# Fitting a minibinder to a PspA/IM30 protein

Our target was a PspA/IM30 family protein from Chromatiaceae, or possibly one domain of it. The site lay mostly along its helices, where hydrophobic side chains sat among acidic and basic ones. All the structures and changes in binding that follow came from computation, not experiment.

The target sequence: MAFITRLSRLVRADLHAMLDRLEAPDLVLAQAVREMEQALDQDKRALARLEREGTRLQDQRAELERGLRQTAEALDDCLAAGQDDLARPVIRRRLETERQAGQLSQRLRALEADAETRRQRLAEQEARLVDLRSRAAFYEESGAAEEGRFSEAWSSSSDAVRDADVEIALLQAKRQRGATS

The starting design, a three-helix minibinder of 92 residues: MSPPPSDDEARARLRAKIRALRREARAYRASERHMTPDERRRALRRLALGLRNVILWYIFVAGDDPDIDDELDDLLDVVEAVAEDARRRRRR

Here is the predicted structure of the unmutated complex.
């Protein structure tokens, strides 16, 4: 909450008035949206790589589990024949394979947790990008008309809602939706 | 329990923008007395556009991240100092 409170003070302070005199704030939004699209694409590719590695680890674990079943059969044969000297290397193989499978399961759990975190972030960021993209498209389509309207709004600016006020309200609304409706 | 977020590209870009703007704001404060009025105005315009970009990226990235919040607080300290310097100049 300290960040939102500090932004509110900036809106009321001389810094905010200085920031609101800037021309073409929509150009910042359009450029930001393009860069966000690039970052989102890179993050989607990173998640896809993580998911492919997860599939590879799952296949590897399945192979180790098949090996454990084969080793269990061999051990039963050795014990049925009363051959302890033959059973010992089979038990060693089983213990080694069990350790490998455990290590692999730990890696897989960590990878799956990371992928889920990234998936949730991407979903949230996609939703925010859709909203920002719509705002950017509006400003681009309205460029020439907005130039004329901007001149008129500036002439009556004592009543105008400032861009920084809008950004603060947006940030507050998003914070409130995260906590309650 | 909020584990540290792993840096994805979006978070890495936000951190870089915060740091770059903080450096730019500090450099402005160190050199403003040697600038012409036009140079100061252009530099302040760049800082203001940079701050708006950081705000938009913060909205986009969103989510709790104490390290990002700390870096944003540090940035706002310097930006507020820039605004105070500008206010003192207008009074003269």

At the outset, the binder's first helix lay against the target's E35, A39 and D43. Its second helix carried W57 and F60 onto the target's M36, and its third reached the target's F3, R6 and D14. A script chose the mutations, and each trial was compared with the best design so far, which we'll call the parent. Mutations always refer to the binder.

## Trial 1: D8S/E80G

We began with D8S/E80G, which came out level with the parent in the prediction and was not kept. The binder's D8, in the loop before helix 1, had pressed against the target's D43, acid beside acid, while serine only grazed it. In helix 3, glycine gave up E80's salt bridges to the target's R6 and R9, and the pose shifted. Relief from repulsion may have offset the lost attraction, or neither may have mattered much.

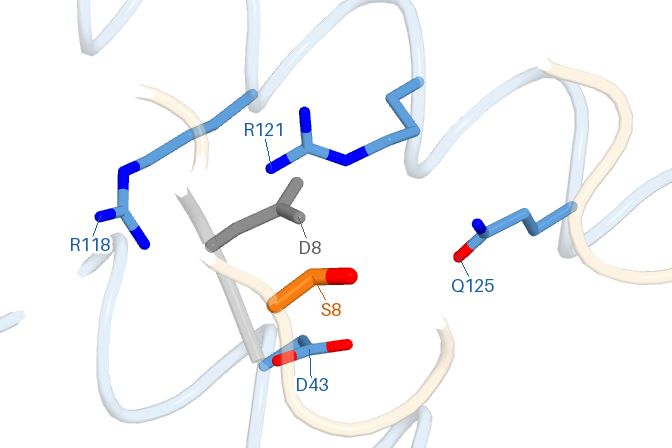
D8S near the target's D43, R118, R121 and Q125, with the old side chain in gray, the new one in orange and target residues in blue. Here and below, any dashes link polar atoms that lie close in one sampled model; the text counts only contacts that most of the models share.

## Trial 2: D7M/E9D/Y58F/R90Q

D7M/E9D/Y58F/R90Q made a poorer predicted binder, so the parent stayed. Near the binder's N-terminus, M7 gained a backbone hydrogen bond to the target's R118, and D9 kept E9's contacts. The main losses lay elsewhere. Without its hydroxyl, position 58 in helix 2 lost a hydrogen bond to the target's R175, along with packing on L171. In helix 3, neutral Q90 gave up a salt bridge to the target's D14. Either loss could have contributed.

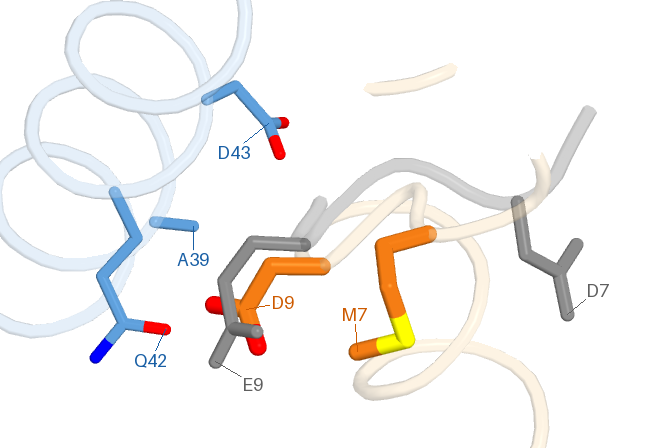
E9D and D7M, with the target's A39, Q42 and D43.

## Trial 3: I55L/I59L

With I55L/I59L, the calculation had no preference, and the parent remained. Both helix 2 mutations moved a branch in the side chain while preserving size and hydrophobicity. The binder's L55 still rested on the target's L7, whereas L59 left the target's L171 and merely brushed R128. That suggested the L171 contact was dispensable.

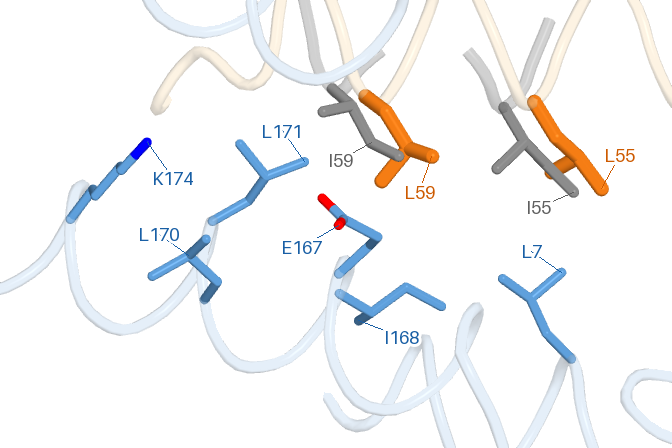
I59L and I55L, with target residues including L7, I168 and L171.

## Trial 4: D8S/E9K/L51Y/V61Q

D8S/E9K/L51Y/V61Q was far less likely to bind, by the model, and was discarded. No reliable pose emerged, so we had only the old contacts to reason from. The binder's D8 and E9 had sat by the target's D43. In helix 2, L51 had lightly touched the target's L19, and V61 its Q125 and R128. Larger, more polar side chains may have fitted badly there, but the damage could not be assigned to any one mutation.

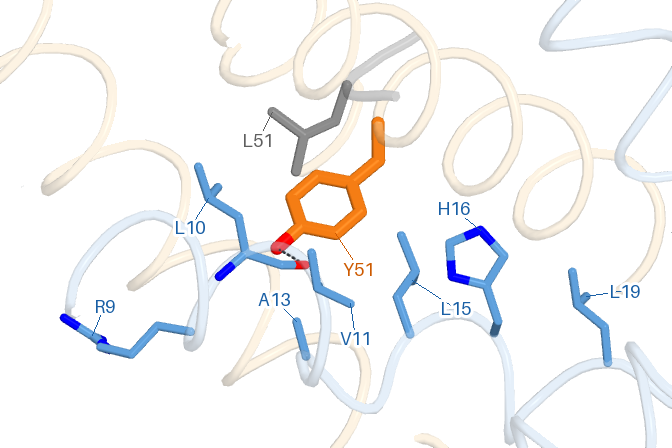
L51Y, with target residues including L10, L15, H16 and L19.

## Trial 5: D7E/R87E

Next came D7E/R87E, about as likely to bind as the parent, by the model, and not adopted. The binder's position 7 had no stable partner with either acid. Reversing the charge at 87, in helix 3, removed a salt bridge to the target's D14, while the binder's F60 gained a backbone hydrogen bond to the target's R128. The salt bridge seemed to be worth little, as is common when water competes for exposed charges.

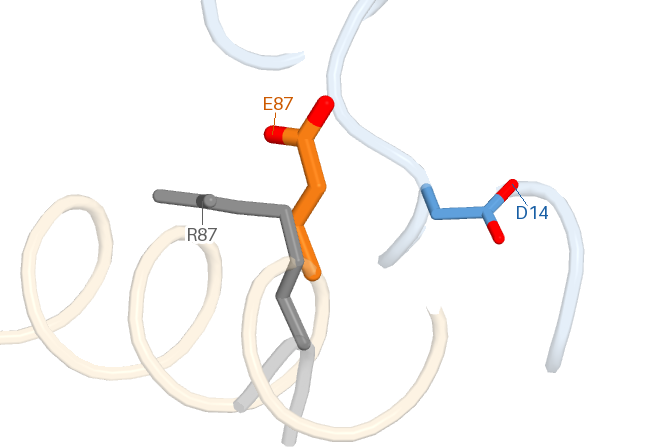
R87E, with the target's D14.

## Trial 6: E9R/R13M

The prediction was essentially unchanged by E9R/R13M, and the parent stood. In helix 1, R9 kept the packing on the target's A39 and Q42 and the backbone hydrogen bond to D43, and added a hydrogen bond to Q42. The binder's M13 lost arginine's hydrogen bond to the backbone of the target's E35 and its packing on A39. Position 9 could evidently hold either charge, which made charge reversal alone an unlikely explanation for trial 4.

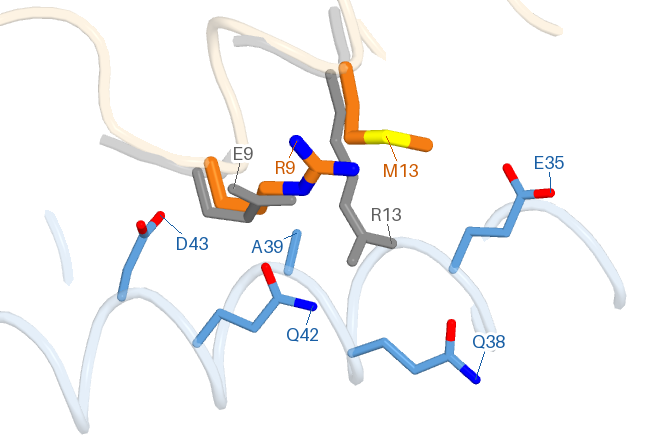
E9R and R13M, with target residues including E35, A39, Q42 and D43.

## Trial 7: A10I/N53Y/Y58Q/F60L

The calculation strongly disfavored A10I/N53Y/Y58Q/F60L, and it was dropped. The model could not place this binder with confidence. In the parent, small A10 had made a backbone hydrogen bond to the target's D43, and N53 had skimmed the target's V28 and A32; both became bulkier. Meanwhile, two aromatic rings disappeared from helix 2: Y58 had lain on the target's F3 and L171, and F60 on its M36 and Q125. Crowding and lost packing were both plausible causes.

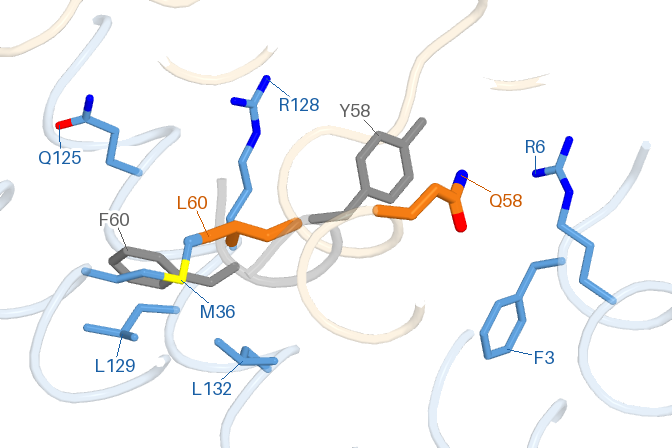
F60L and Y58Q, with target residues including F3, M36, Q125 and L129.

## Trial 8: R52L/A62G

R52L/A62G came out ahead in the prediction and became the new parent. In helix 2, L52 packed on the target's V28 as arginine had, but without bringing a charge to that hydrophobic surface. In the following loop, glycine largely gave up A62's contact with the target's R128, while the binder's F60 and V61 gained backbone hydrogen bonds to it. Glycine's flexibility may have let the end of the helix settle there. Since the mutations arrived together, neither could take sole credit.

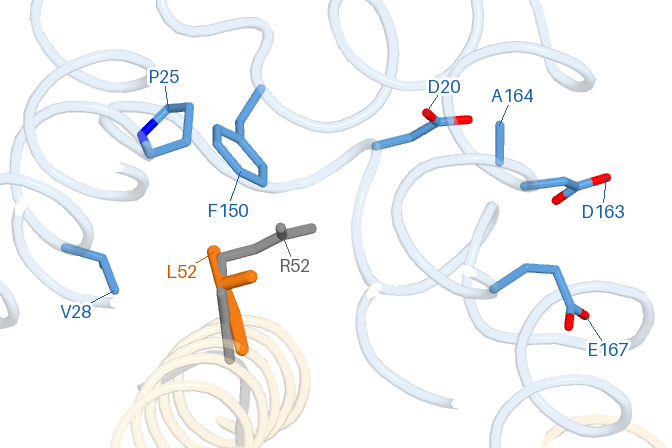
R52L, with target residues including P25, V28 and F150.

## Trial 9: A10S/D69N/D74A/A83L

A10S/D69N/D74A/A83L was neither a better nor a poorer predicted binder, so we stayed with the trial 8 design. The binder's S10 kept the backbone hydrogen bond to the target's D43 and added hydrogen bonds to D43 and Q125. In helix 3, positions 69 and 74 had little or no contact before or after, and L83 only grazed the target's D14, where alanine had packed. Extra hydrogen bonds brought no net predicted gain here.

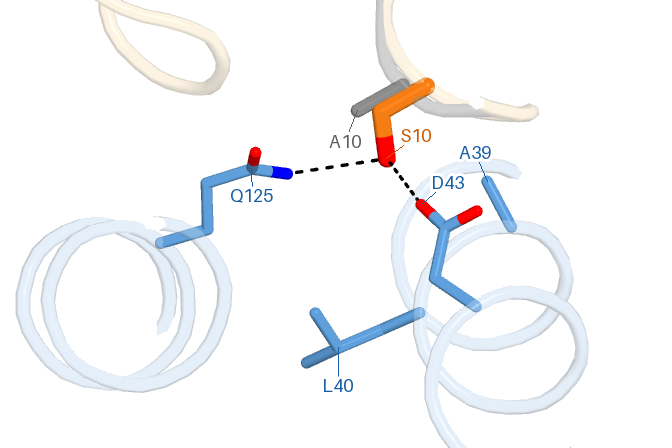
A10S, with the target's A39, L40, D43 and Q125.

## Trial 10: E9T/A10F/D73K/L76R

E9T/A10F/D73K/L76R fell far behind in the prediction and was set aside. The pose shifted, with the binder's F10 lying against the target's A39, L40, D43 and Q125. Positions 9 and 10 both lost their backbone hydrogen bonds to D43. In helix 3, K73 and R76 lost their predecessors' contacts with the target's R6, which would tend to repel their positive charges. Position 10 had now accepted serine, while isoleucine and phenylalanine both appeared in large setbacks. That suggested limited room, although neither was tested alone.

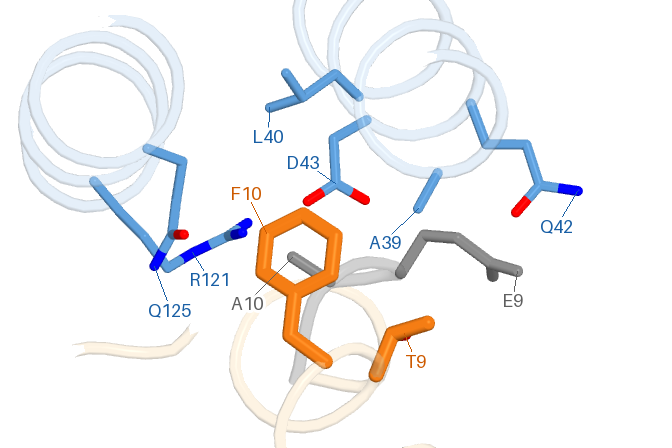
A10F and E9T, with target residues including A39, L40, D43 and Q125.

## Trial 11: D8E/A48G/I55K/V79I

D8E/A48G/I55K/V79I roughly tied with the parent in the prediction and went no further. The binder's E8 preserved a salt bridge to the target's R121 without the close charge conflict with D43. In helix 2, G48 lost its packing on the target's M18, and K55 exchanged the target's L7 for a hydrogen bond to S158. In helix 3, position 79 moved from the target's L10 to L15 as the pose shifted. This side of the interface appeared able to rearrange at little cost.

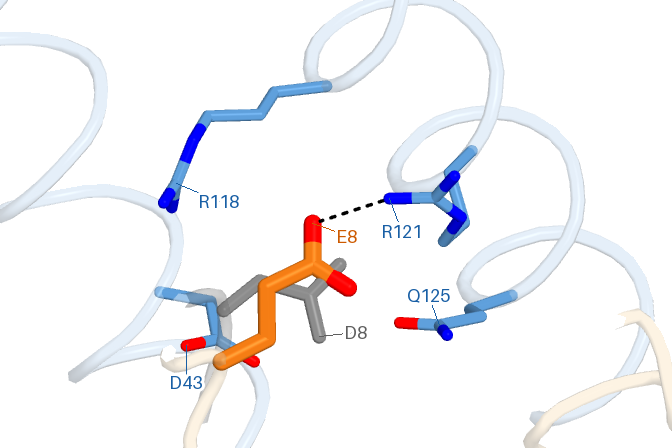
D8E, with the target's D43, R118, R121 and Q125.

## Trial 12: R11A/F60Y

R11A/F60Y was neither favored nor disfavored by the calculation, leaving the parent in place. Alanine took the binder's R11 away from the target's similarly charged R121. The binder's Y60 lost the target's L40 but still packed on M36, Q125 and L129 and kept the backbone hydrogen bond to R128. The pose shifted, and the binder's E9 lost its hydrogen bond to the target's D43. The site seemed to accommodate either ring at 60.

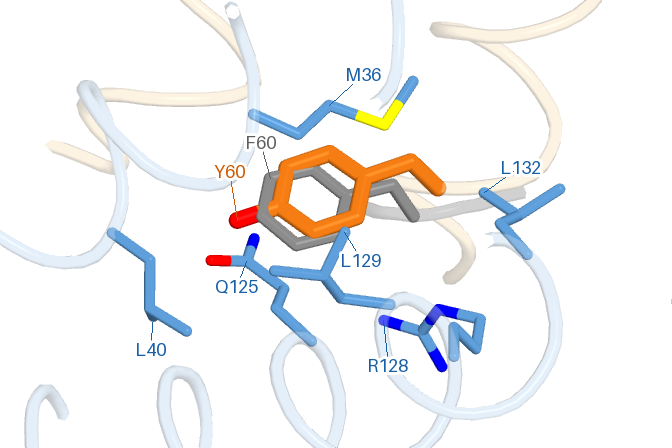
F60Y, with the target's M36, L40, Q125, R128, L129 and L132.

## Trial 13: L72E/A83P

Predicted binding held about steady with L72E/A83P, which was not carried forward. In helix 3, E72 replaced leucine's packing on the target's F3 with a hydrogen bond to its backbone. Proline, which tends to disrupt helices, left position 83 without its contact with the target's D14. The pose shifted, and the binder's D73 and D77 lost bonds to the target's R6. Helix 3's hold on the target's N-terminus therefore looked replaceable.

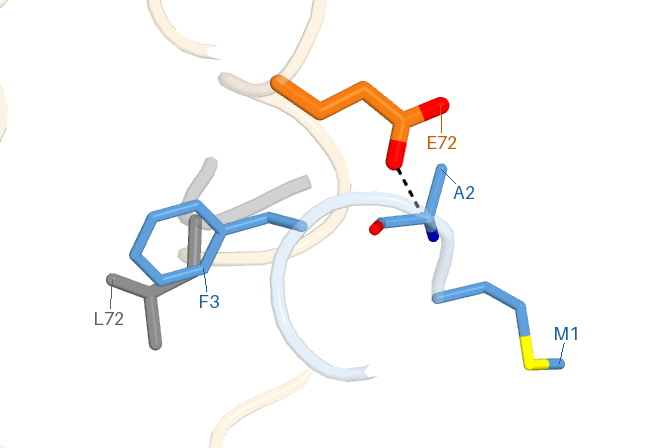
L72E, with the old binder laid onto the new pose beside the target's M1, A2 and F3.

## Trial 14: L49R/I55L/I59E/L72Y

The calculation favored L49R/I55L/I59E/L72Y, and it took over as the parent. The binder's I59 had hardly reached the target's R128, but E59 formed salt bridges with the target's R135 and R162, despite lying near the acidic D131. The binder's R49 kept leucine's packing on the target's L22 and V28, as arginine's long hydrocarbon stem allows. In a shifted pose, L55 moved from the target's L7 to L19, Y72 left the target's F3, and the binder's L51 gained packing on the target's M18. Both the charge pairing and the repacking might have helped.

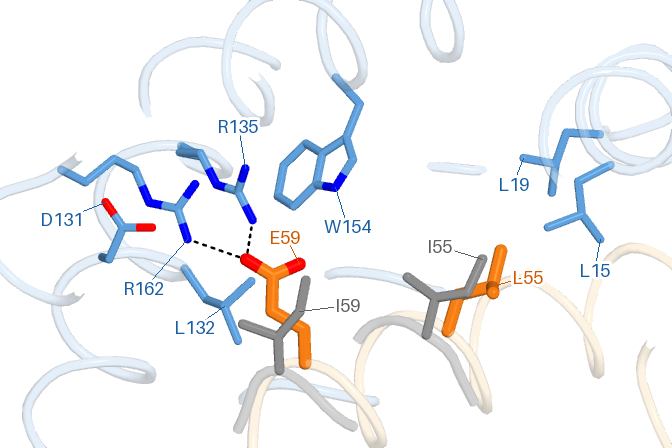
I59E and I55L, with target residues including L19, D131, R135 and R162.

## Trial 15: A10S/R13Q/E59I/R90A

A10S/R13Q/E59I/R90A came out about even in the prediction, so the parent was retained. The binder's S10 again hydrogen-bonded to the target's D43 and Q125, while Q13 lost arginine's contacts with the target's E35, A39 and Q42. The binder's A90 removed a positive charge near the target's R21. Restoring I59 traded the salt bridges for packing on the target's L7, L10, A164, E167 and I168. Position 59 apparently had a hydrophobic option too, which cautioned against crediting glutamate alone for trial 14.

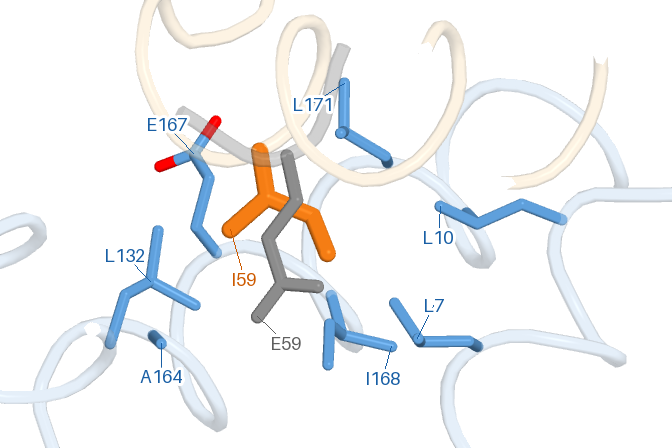
E59I, with target residues including L7, L10, A164, E167 and I168.

## The overall best and its lessons

The best design came from trial 14. It carried L49R/R52L/I55L/I59E/A62G/L72Y and was a better predicted binder than the start, with a confidently modelled interface.

Its sequence: MSPPPSDDEARARLRAKIRALRREARAYRASERHMTPDERRRALRRLARGLLNVLLWYEFVGGDDPDIDDEYDDLLDVVEAVAEDARRRRRR

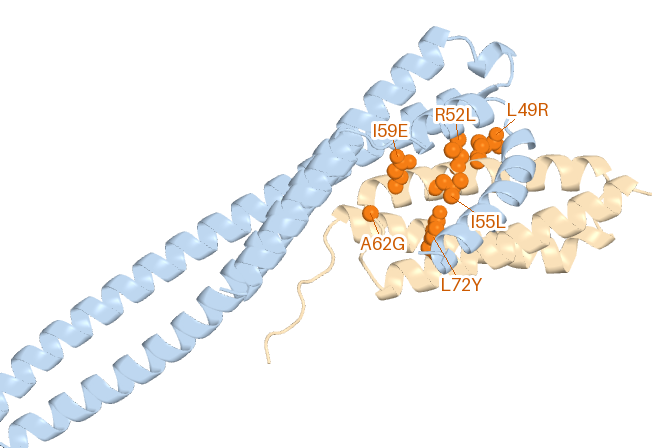
The whole final complex, with the target in pale blue, the binder in pale orange and side chains that differ from the start as orange spheres.

So what did this target want? The predictions favored a largely hydrophobic face on helix 2. The binder's L51 and L55 met the target's L19, L52 covered L22, P25, V28 and F150, and L56 lay on L29 and W154. The binder's W57 and F60 flanked the target's M36, although W57 and L56 were never varied. Position 60 accepted either phenylalanine or tyrosine, and the preferred design followed it with V61 and a flexible G62, with backbone hydrogen bonds to the target's R128. Position 59 could use glutamate against the target's R135 and R162, or isoleucine against nearby hydrophobic residues.

In helix 1, the predictions favored a small side chain at 10, alanine or serine, beside the target's D43, and tolerated either charge at 9. Helix 3 contributed hydrophobic packing on the target's L15 and M18, while its salt bridges seemed individually expendable.

The changes to avoid were less certain, because each came in a group. The calculation disfavored combinations that put bulk at 10, enlarged 51, 53 or 61, removed the ring at 60, replaced Y58 in the starting pose, or brought positive charges to 73 and 76 near the target's R6.